User: The target is a DUF1835 domain-containing protein from Aquitalea, possibly just one domain: MTQSTVQLLTGPSAAQALRTLLPGDEVLEVVEDFAHGPLADADAIDPQARVAWWNRIWWSMRWLPDIDEAFLKDYWHCRKQLFRVFAQRQPLCLWLGDGAHDRLLLAMVCAHAHASQPLSLVEAGGKVAIQHNGRVAMGMCGQQEIRQLIGTARPVGQAERQHLAAEWEHWQQAPAGWRELHHGQLLQQSADCFDAALLDALRRDGPQAAARLVGGVMAQHVTAFVPDTYLFWRLAMLAEACLVVLTPQADGPPHVALR

The starting design is an 85-residue minibinder: KLKEKIKKLMKKLFKKLSKYSSKLKSKDKSFFSGFFFYHFHKYKNAFKKFKNKGDDLSDKELRRIYFLLKFLSEYLEAFLEKAER

Backbone model:
């Protein structure tokens, strides 16, 4: 009873709200996104393939100075702290939105947590008024939402832990690509599942700054919570496939047009 | 010259944010804050660095800050335009 609970979640705004509202608890902000890319070694101490994937993502955005270094520093820090939490069997509470990235995070935690380590979770879906296309991400939650969700934590029972751990092992072996959560079930999507949306927006709006294209697709895309970094990687792949042209700019982000 | 371009971008960005913030209802404000602060937070170090140390920054550092803020400005304009529809 002497250990505080570690609070684990995605989103800097939600993490800051938790630090304010639960000042006695350690808050770990997740710097990872299991909705995309290879997972086979993603929870290993030395995740060579997962790091190579993140380096590929950041290479596609190399025109943006120094952001990859800042990301990787936080990435390694988060992992180091999370492995400490597992090793010390500290009580752990996960805060989940409706996205595949949160479901897979829970699955990974269940695969690693010792049976004696207390696990609980807070589920935001259906409990807060904010939403995007009927879904909520923890990144959308601020202090009002966090206050509404405090006290709703529930334990993760042993049978649920075993099911989720098996789910994590399954998805570690599945093809790399995009993972979507649909009516409580994880679905495999191809890596190019957003390419049509990018191309359709270019057909509709014509040549533009790549940042404008990505921002617009993110705001209106039905699949919640696709990160801008993933869409920039897709634009790089479309350019490699000669379907778009990315034109460097001397004083800003690249411009993109249909080929 | 580059410092003035950065000041102009920051002023434009704050004006845009202030306009959208004043028009958002509580529900929309929470949604906007969640998506916006996630992405804006990634780039806010550049914003703070210029504001706190701008007179001491080299031309190379100022170019980096300008690129980050220009990217953020274009990204957020598109996001906010589409999110309002």
């Amino acid at each position: 009873m002497t250990q505080s609970t570690v609070q684990l979640l995605t989103g800097p705004s939600a993490a800051q709200a938790l630090r304010t509202l639960l000042p006695g608890d350690e808050v770990l902000e997740v710097v990872e996104d299991f909705a995309h890319g290879p997972l086979a070694d993603a929870d290993a101490i030395d995740p060579q393939a997962r790091v190579a994937w993140w380096n590929r993502i950041w290479w596609s955005m190399r025109w943006l100075p120094d952001i990859d270094e800042a990301f990787l520093k936080d990435y390694w820090h988060c992992r180091k702290q999370l492995f400490r939490v597992f090793a010390q069997r500290q009580p752990l509470c996960l805060w989940l939105g409706d996205g595949a990235h949160d479901r897979l995070l829970l699955a990974m935690v269940c695969a690693h947590a010792h049976a004696s380590q207390p696990l609980s979770l807070v589920e935001a879906g259906g409990k807060v008024a904010i939403q995007h296309n009927g879904r909520v991400a923890m990144g959308m939650c601020g202090q009002q939402e966090i206050r509404q969700l405090i006290g709703t934590a529930r334990p993760v029972g042993q049978a649920e832990r075993q099911h989720l751990a098996a789910e994590w092992e399954h998805w570690q072996q599945a093809p790399a690509g995009w993972r979507e959560l649909h009516h409580g079930q994880l679905l495999q999507q191809s890596a190019d599942c957003f390419d049509a949306a990018l191309l359709d927006a270019l057909r509709r709006d014509g040549p533009q700054a790549a940042a404008r294209l990505v921002g617009g697709v993110m705001a209106q895309h039905v699949t919640a919570f696709v990160p801008d970094t993933y869409l920039f990687w897709r634009l790089a792949m479309l350019a490699e496939a000669c379907l778009v042209v990315l034109t460097p700019q001397a004083d800003g982000p690249p411009h993109v047009a249909l080929r | 010259k580059l410092k003035e371009k950065i000041k102009k971008l920051m002023k434009k960005l704050f004006k845009k944010l202030s306009k959208y913030s004043s028009k958002l209802k509580s529900k929309d404000k929470s949604f906007f804050s969640g998506f916006f602060f996630y992405h804006f937070h990634k780039y806010k170090n550049a914003f703070k660095k210029f504001k706190n140390k701008g007179d001491d920054l080299s031309d190379k550092e100022l170019r980096r800050i300008y690129f980050l803020l220009k990217f953020l400005s274009e990204y957020l304009e598109a996001f906010l335009e589409k999110a309002e529809r």

Where does it sit?

Model: Binder helices 2 and 3 cover the target's helical surface around G215, M218 and D228, reaching target loops at W63 to D66, I130 to H132 and A250 to P253. All structures and binding effects here are computed, not measured.

User: With that design as the baseline, what do F31->Y, H41->F, A78->Q and F79->H do?

Model: They are predicted to be deleterious. In the baseline, binder F31, H41 and A78 touch target H132, P12 and R212 respectively, while F79 covers target G215, M218 and A219. Polar histidine may suit that nonpolar patch poorly, but the variant has no reliable pose to check.

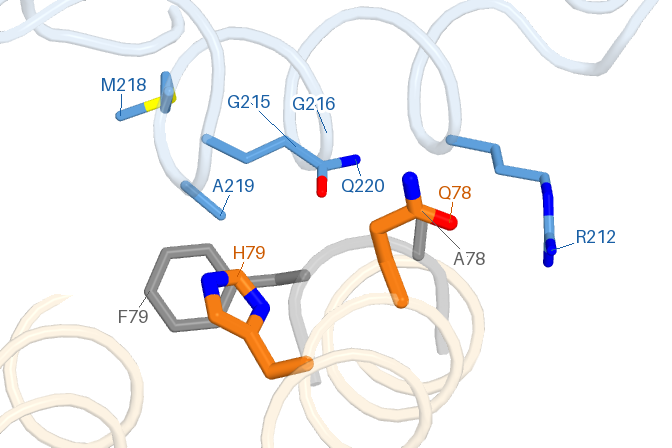
A78->Q and F79->H near target R212 and M218, with old side chains gray, new ones orange and target residues blue. These views use one predicted model apiece and draw its polar contacts as dashes; the description keeps to bonds found in a majority of the models.

User: What about H39->G and R64->M?

Model: The prediction is neutral, so the baseline stays. Binder position 39 loses target D228. Methionine keeps contact with target P65 but drops the salt bridge to D66, which binder K60 picks up, perhaps compensating.

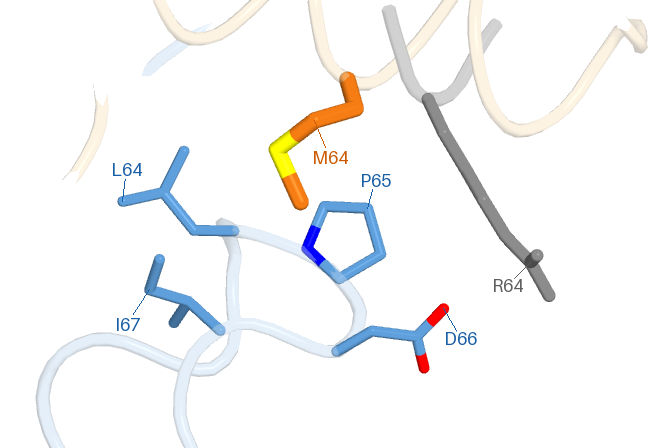
R64->M beside target P65 and D66.

User: And Y43->W with E77->N?

Model: This pair is predicted to be deleterious. It enlarges a ring resting on target I67 and removes the charge paired with target R212. Either could matter, and the new contacts are uncertain.

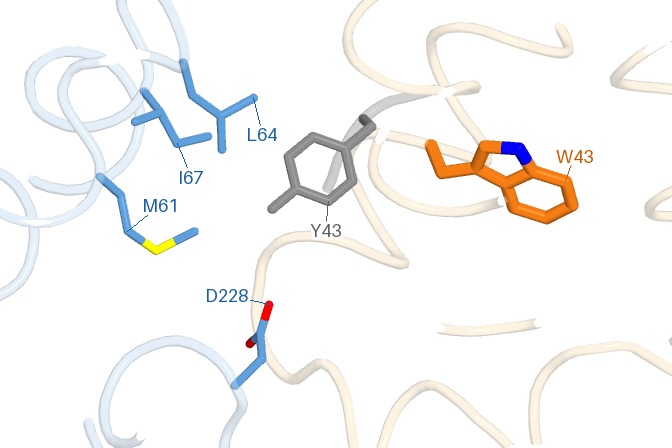
Y43->W near target I67 and D228.

User: How do L68->D and F79->Y fare?

Model: They come out as deleterious in the prediction, with no dependable pose. Binder L68 lies against target L64 and P65, where burying a charge could be costly, while tyrosine adds a hydroxyl to the ring on target M218.

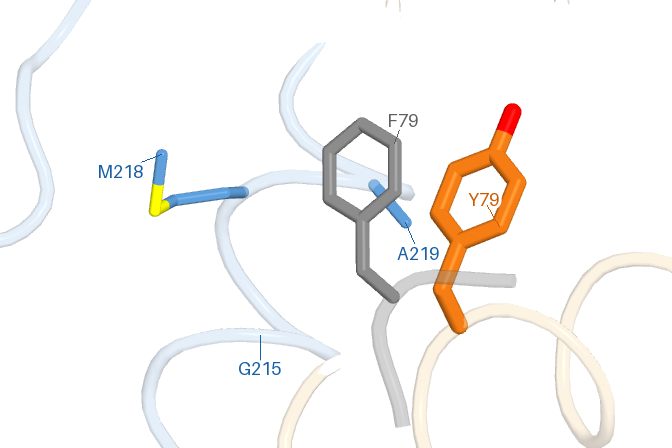
F79->Y beside target G215, M218 and A219.

User: What of a round with F31->G, Y66->F, L68->I and E81->D?

Model: A deleterious effect is predicted. The edits remove a ring at target H132 and a hydroxyl near D251, alter branching against L64, and shorten the acid paired with R212. The variant cannot be placed confidently, so the cause is unresolved.

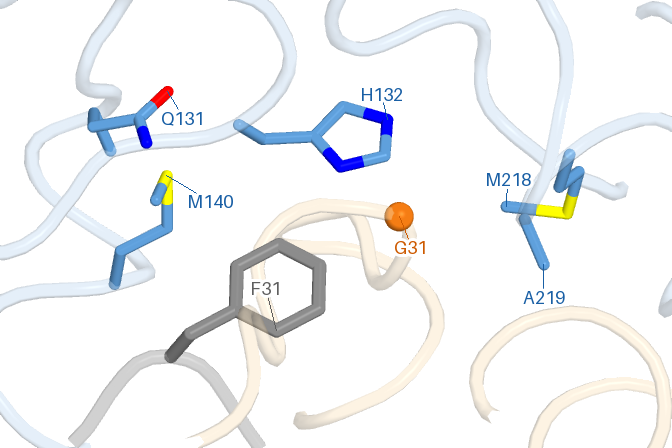
F31->G, laid onto the earlier design's pose, near target H132 and M140.

User: What happens with S30->M, G34->I, H41->Y and E81->L?

Model: They are predicted to be strongly deleterious. The first three add bulk near target I130, M140 and P12, and leucine cannot keep the salt bridge to target R212. Crowding is plausible, though no trustworthy pose shows it.

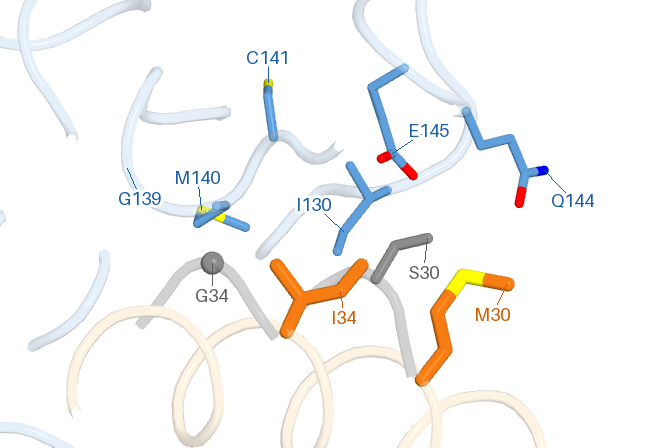
G34->I and S30->M near target I130, G139 and M140.

User: And F35->S, R64->H, K70->F and E74->W?

Model: This set is also predicted to be strongly deleterious. It removes the ring on target F225 and the charges paired with target D66 and D251, and puts a large ring near R212. Where the binder then sits is unclear.

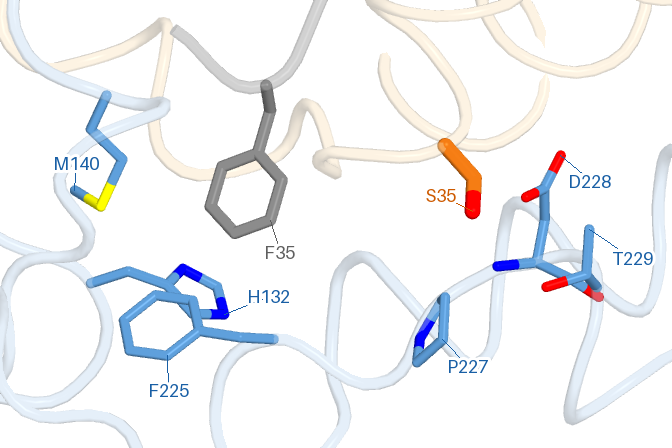
F35->S, laid onto the earlier design's pose, near target M140 and F225.

User: What about F32->L, R64->Q, K70->I and F71->L?

Model: Together they are predicted to be strongly beneficial, and all enter the baseline. Binder Q64 trades the salt bridge with target D66 for a hydrogen bond to the P65 backbone. Binder I70 gives up the bridge to target D251 but keeps P253. Binder L71 retains target W63, F232 and P253 while losing L64 and A211, and position 32 has no stable contact before or after.

The pose shifts, bringing binder F31 and F35 onto target V222. Smaller side chains may let helix 3 settle differently, but no single edit can take the credit.

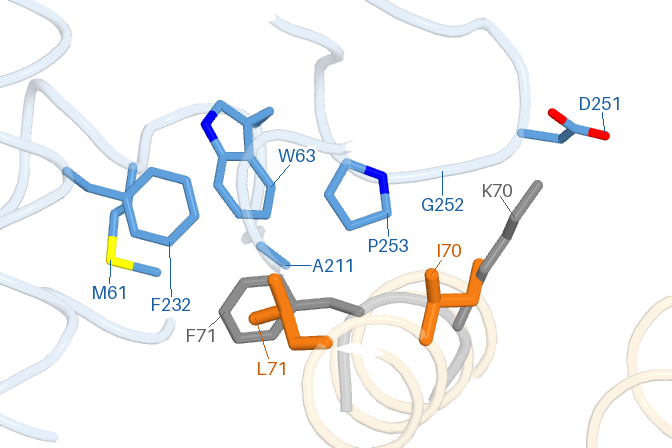
F71->L and K70->I among target W63, F232, D251 and P253.

User: From this baseline, what do L68->T and A78->S do?

Model: Their predicted effect is neutral, and neither is kept. Threonine only grazes target L64, where leucine packed, while serine adds a hydrogen bond to the target's R212 backbone. Loss and gain may cancel.

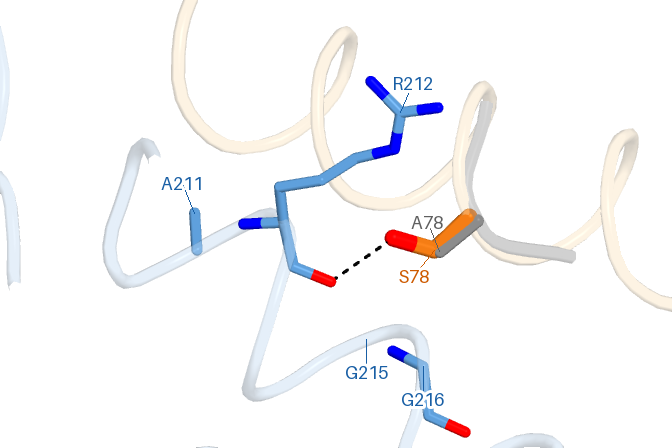
A78->S beside target R212 and G215.

User: How about F35->M, Q64->Y, F79->Y and K82->S?

Model: That round is predicted to be deleterious. Binder position 35 loses target M218 and V222, and S82 scarcely reaches target A219. Binder Y64 exchanges the backbone hydrogen bond for wider packing, while Y79 keeps the old contacts. The lost packing and hydrogen bond may outweigh the gains.

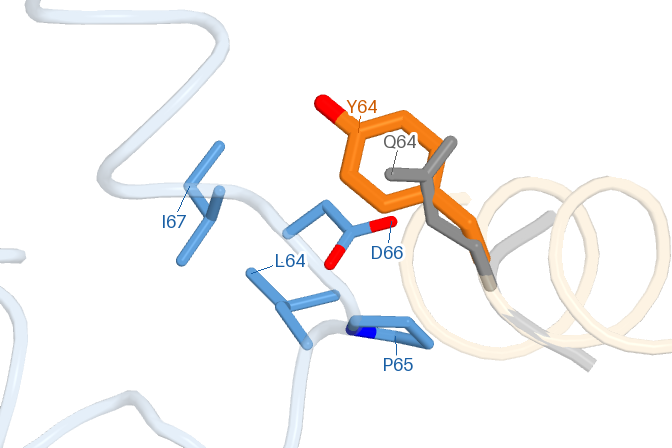
Q64->Y near target L64, P65 and I67.

User: And K42->N with R63->F?

Model: The prediction is deleterious. Binder K42 forms a salt bridge with target D228 that short, uncharged asparagine cannot replace. Binder position 63 merely brushes the target either way, so the lost bridge is the likelier cause.

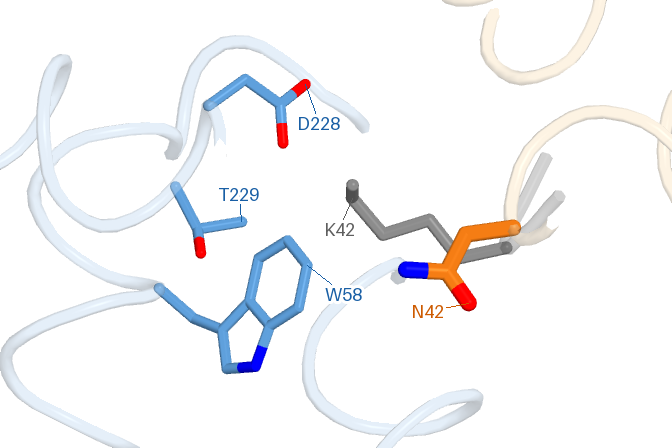
K42->N near target D228.

User: What do E74->Q and E77->D change?

Model: They are predicted to be neutral, leaving the baseline in place. Both positions still lie against target R212, although binder position 74 loses its salt bridge. Packing may matter more than charge here.

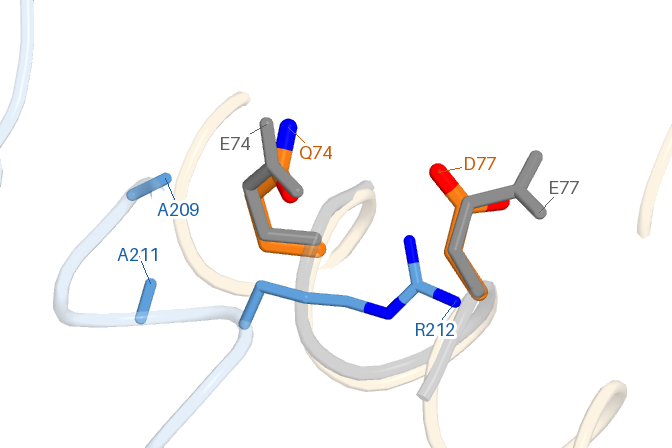
E74->Q and E77->D beside target A209, A211 and R212.

User: What about S30->E and F31->G?

Model: These loop edits are neutral in the prediction and are not carried forward. Binder position 30 stays marginal at target I130. Glycine gives up the ring's packing on target Q131, H132, M140 and V222, while binder F35 gains target F225 and loses M218. The ring at 31 seems dispensable in this pose.

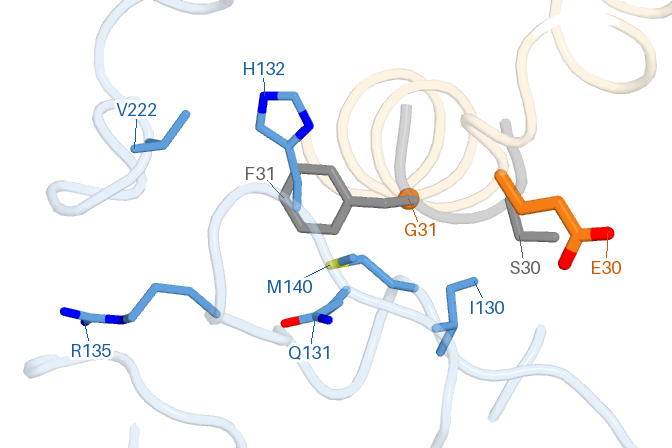
F31->G and S30->E near target I130, H132 and V222.

User: And F31->G with G34->A?

Model: This pair is predicted to be beneficial and joins the baseline. Binder G31 again makes only glancing contact, but A34 now packs against target I130 and M140. Binder F35 gains target M140 and F225, and L32 reaches target A219, though binder Y38 loses contacts, including a hydrogen bond to target H101.

Comparison with the previous round points to alanine, whose methyl may fill a small gap and steady helix 2, but it is not tested alone.

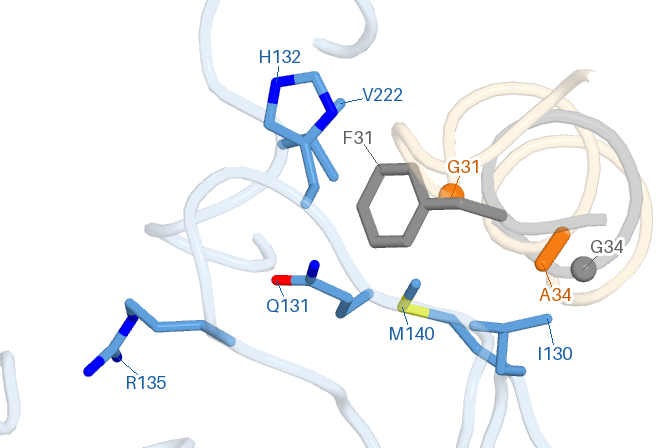
F31->G and G34->A near target I130, H132 and M140.

User: How do F67->T and F79->G fare?

Model: They are predicted to be deleterious. Threonine still touches target W63 and G252, but glycine abandons target G215, M218 and A219. Uncovering that patch probably costs packing, and glycine may also loosen helix 3.

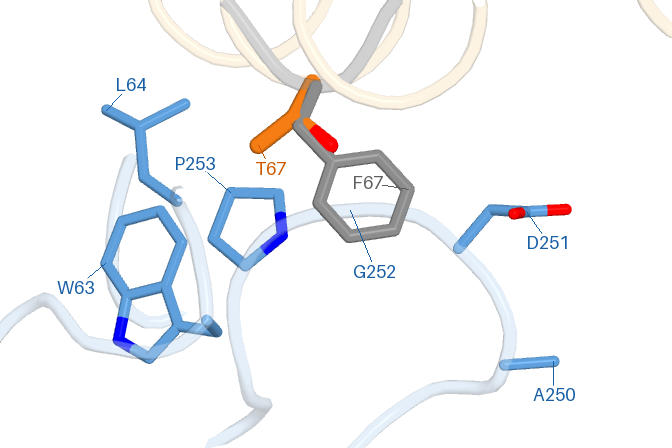
F67->T among target W63, G252 and P253.

User: And G31->L with F67->I?

Model: A deleterious result is predicted. Isoleucine keeps the ring's target partners and adds L64, while leucine only skims target H132. Binder L32 loses target A219, and F35 loses target M140 and F225, suggesting that helix 2 sits less snugly.

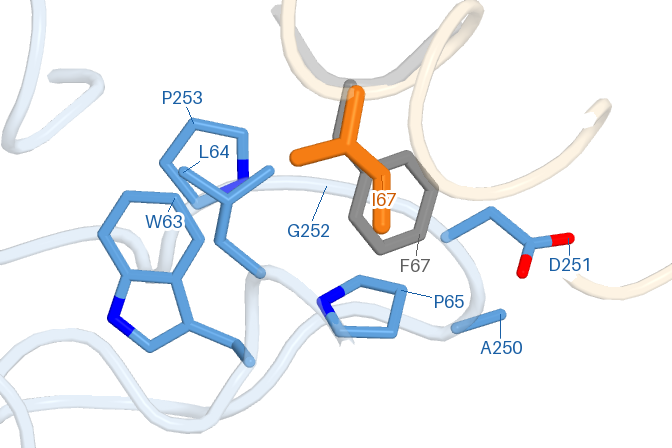
F67->I among target W63, L64 and D251.

User: Which design is best overall?

Model: The one carrying F31->G, F32->L, G34->A, R64->Q, K70->I and F71->L is predicted to be far better than the start, with a confidently modelled interface: KLKEKIKKLMKKLFKKLSKYSSKLKSKDKSGLSAFFFYHFHKYKNAFKKFKNKGDDLSDKELRQIYFLLILLSEYLEAFLEKAER

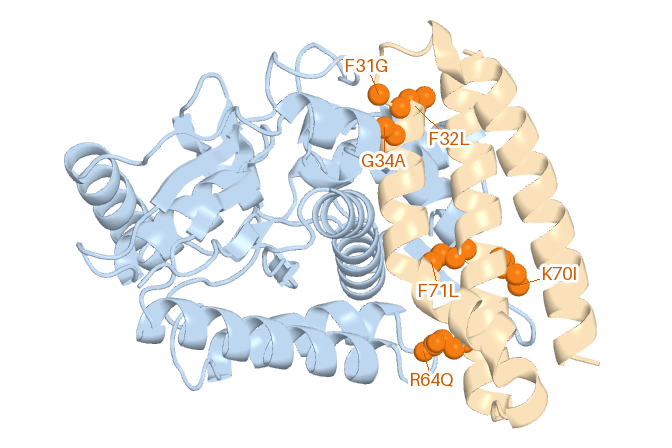
The final complex, with the target pale blue, the binder pale orange and side chains that differ from the start as orange spheres.

User: What does this target want from a binder?

Model: The predictions favor a nonpolar core with polar support, though edits made in groups leave individual roles inferred. On binder helix 2, they favor small A34 against target I130 and M140, aromatic F35 against target M218, V222 and F225, and positive K42 beside target D228, which also accepts hydrogen bonds from binder Y43 and Y75.

On helix 3, they favor Q64 donating a hydrogen bond to the target's P65 backbone, aliphatic I70 and L71 by target P253, W63 and F232, and phenylalanines at 67 and 79, over target W63 and G215 respectively. Salt bridges from binder positions 64, 70 and 74 appear dispensable.

They disfavor combinations that replace binder F35, F67 or F79, remove the charge at 42, put an acid at 68 or add a bulky side chain at 34.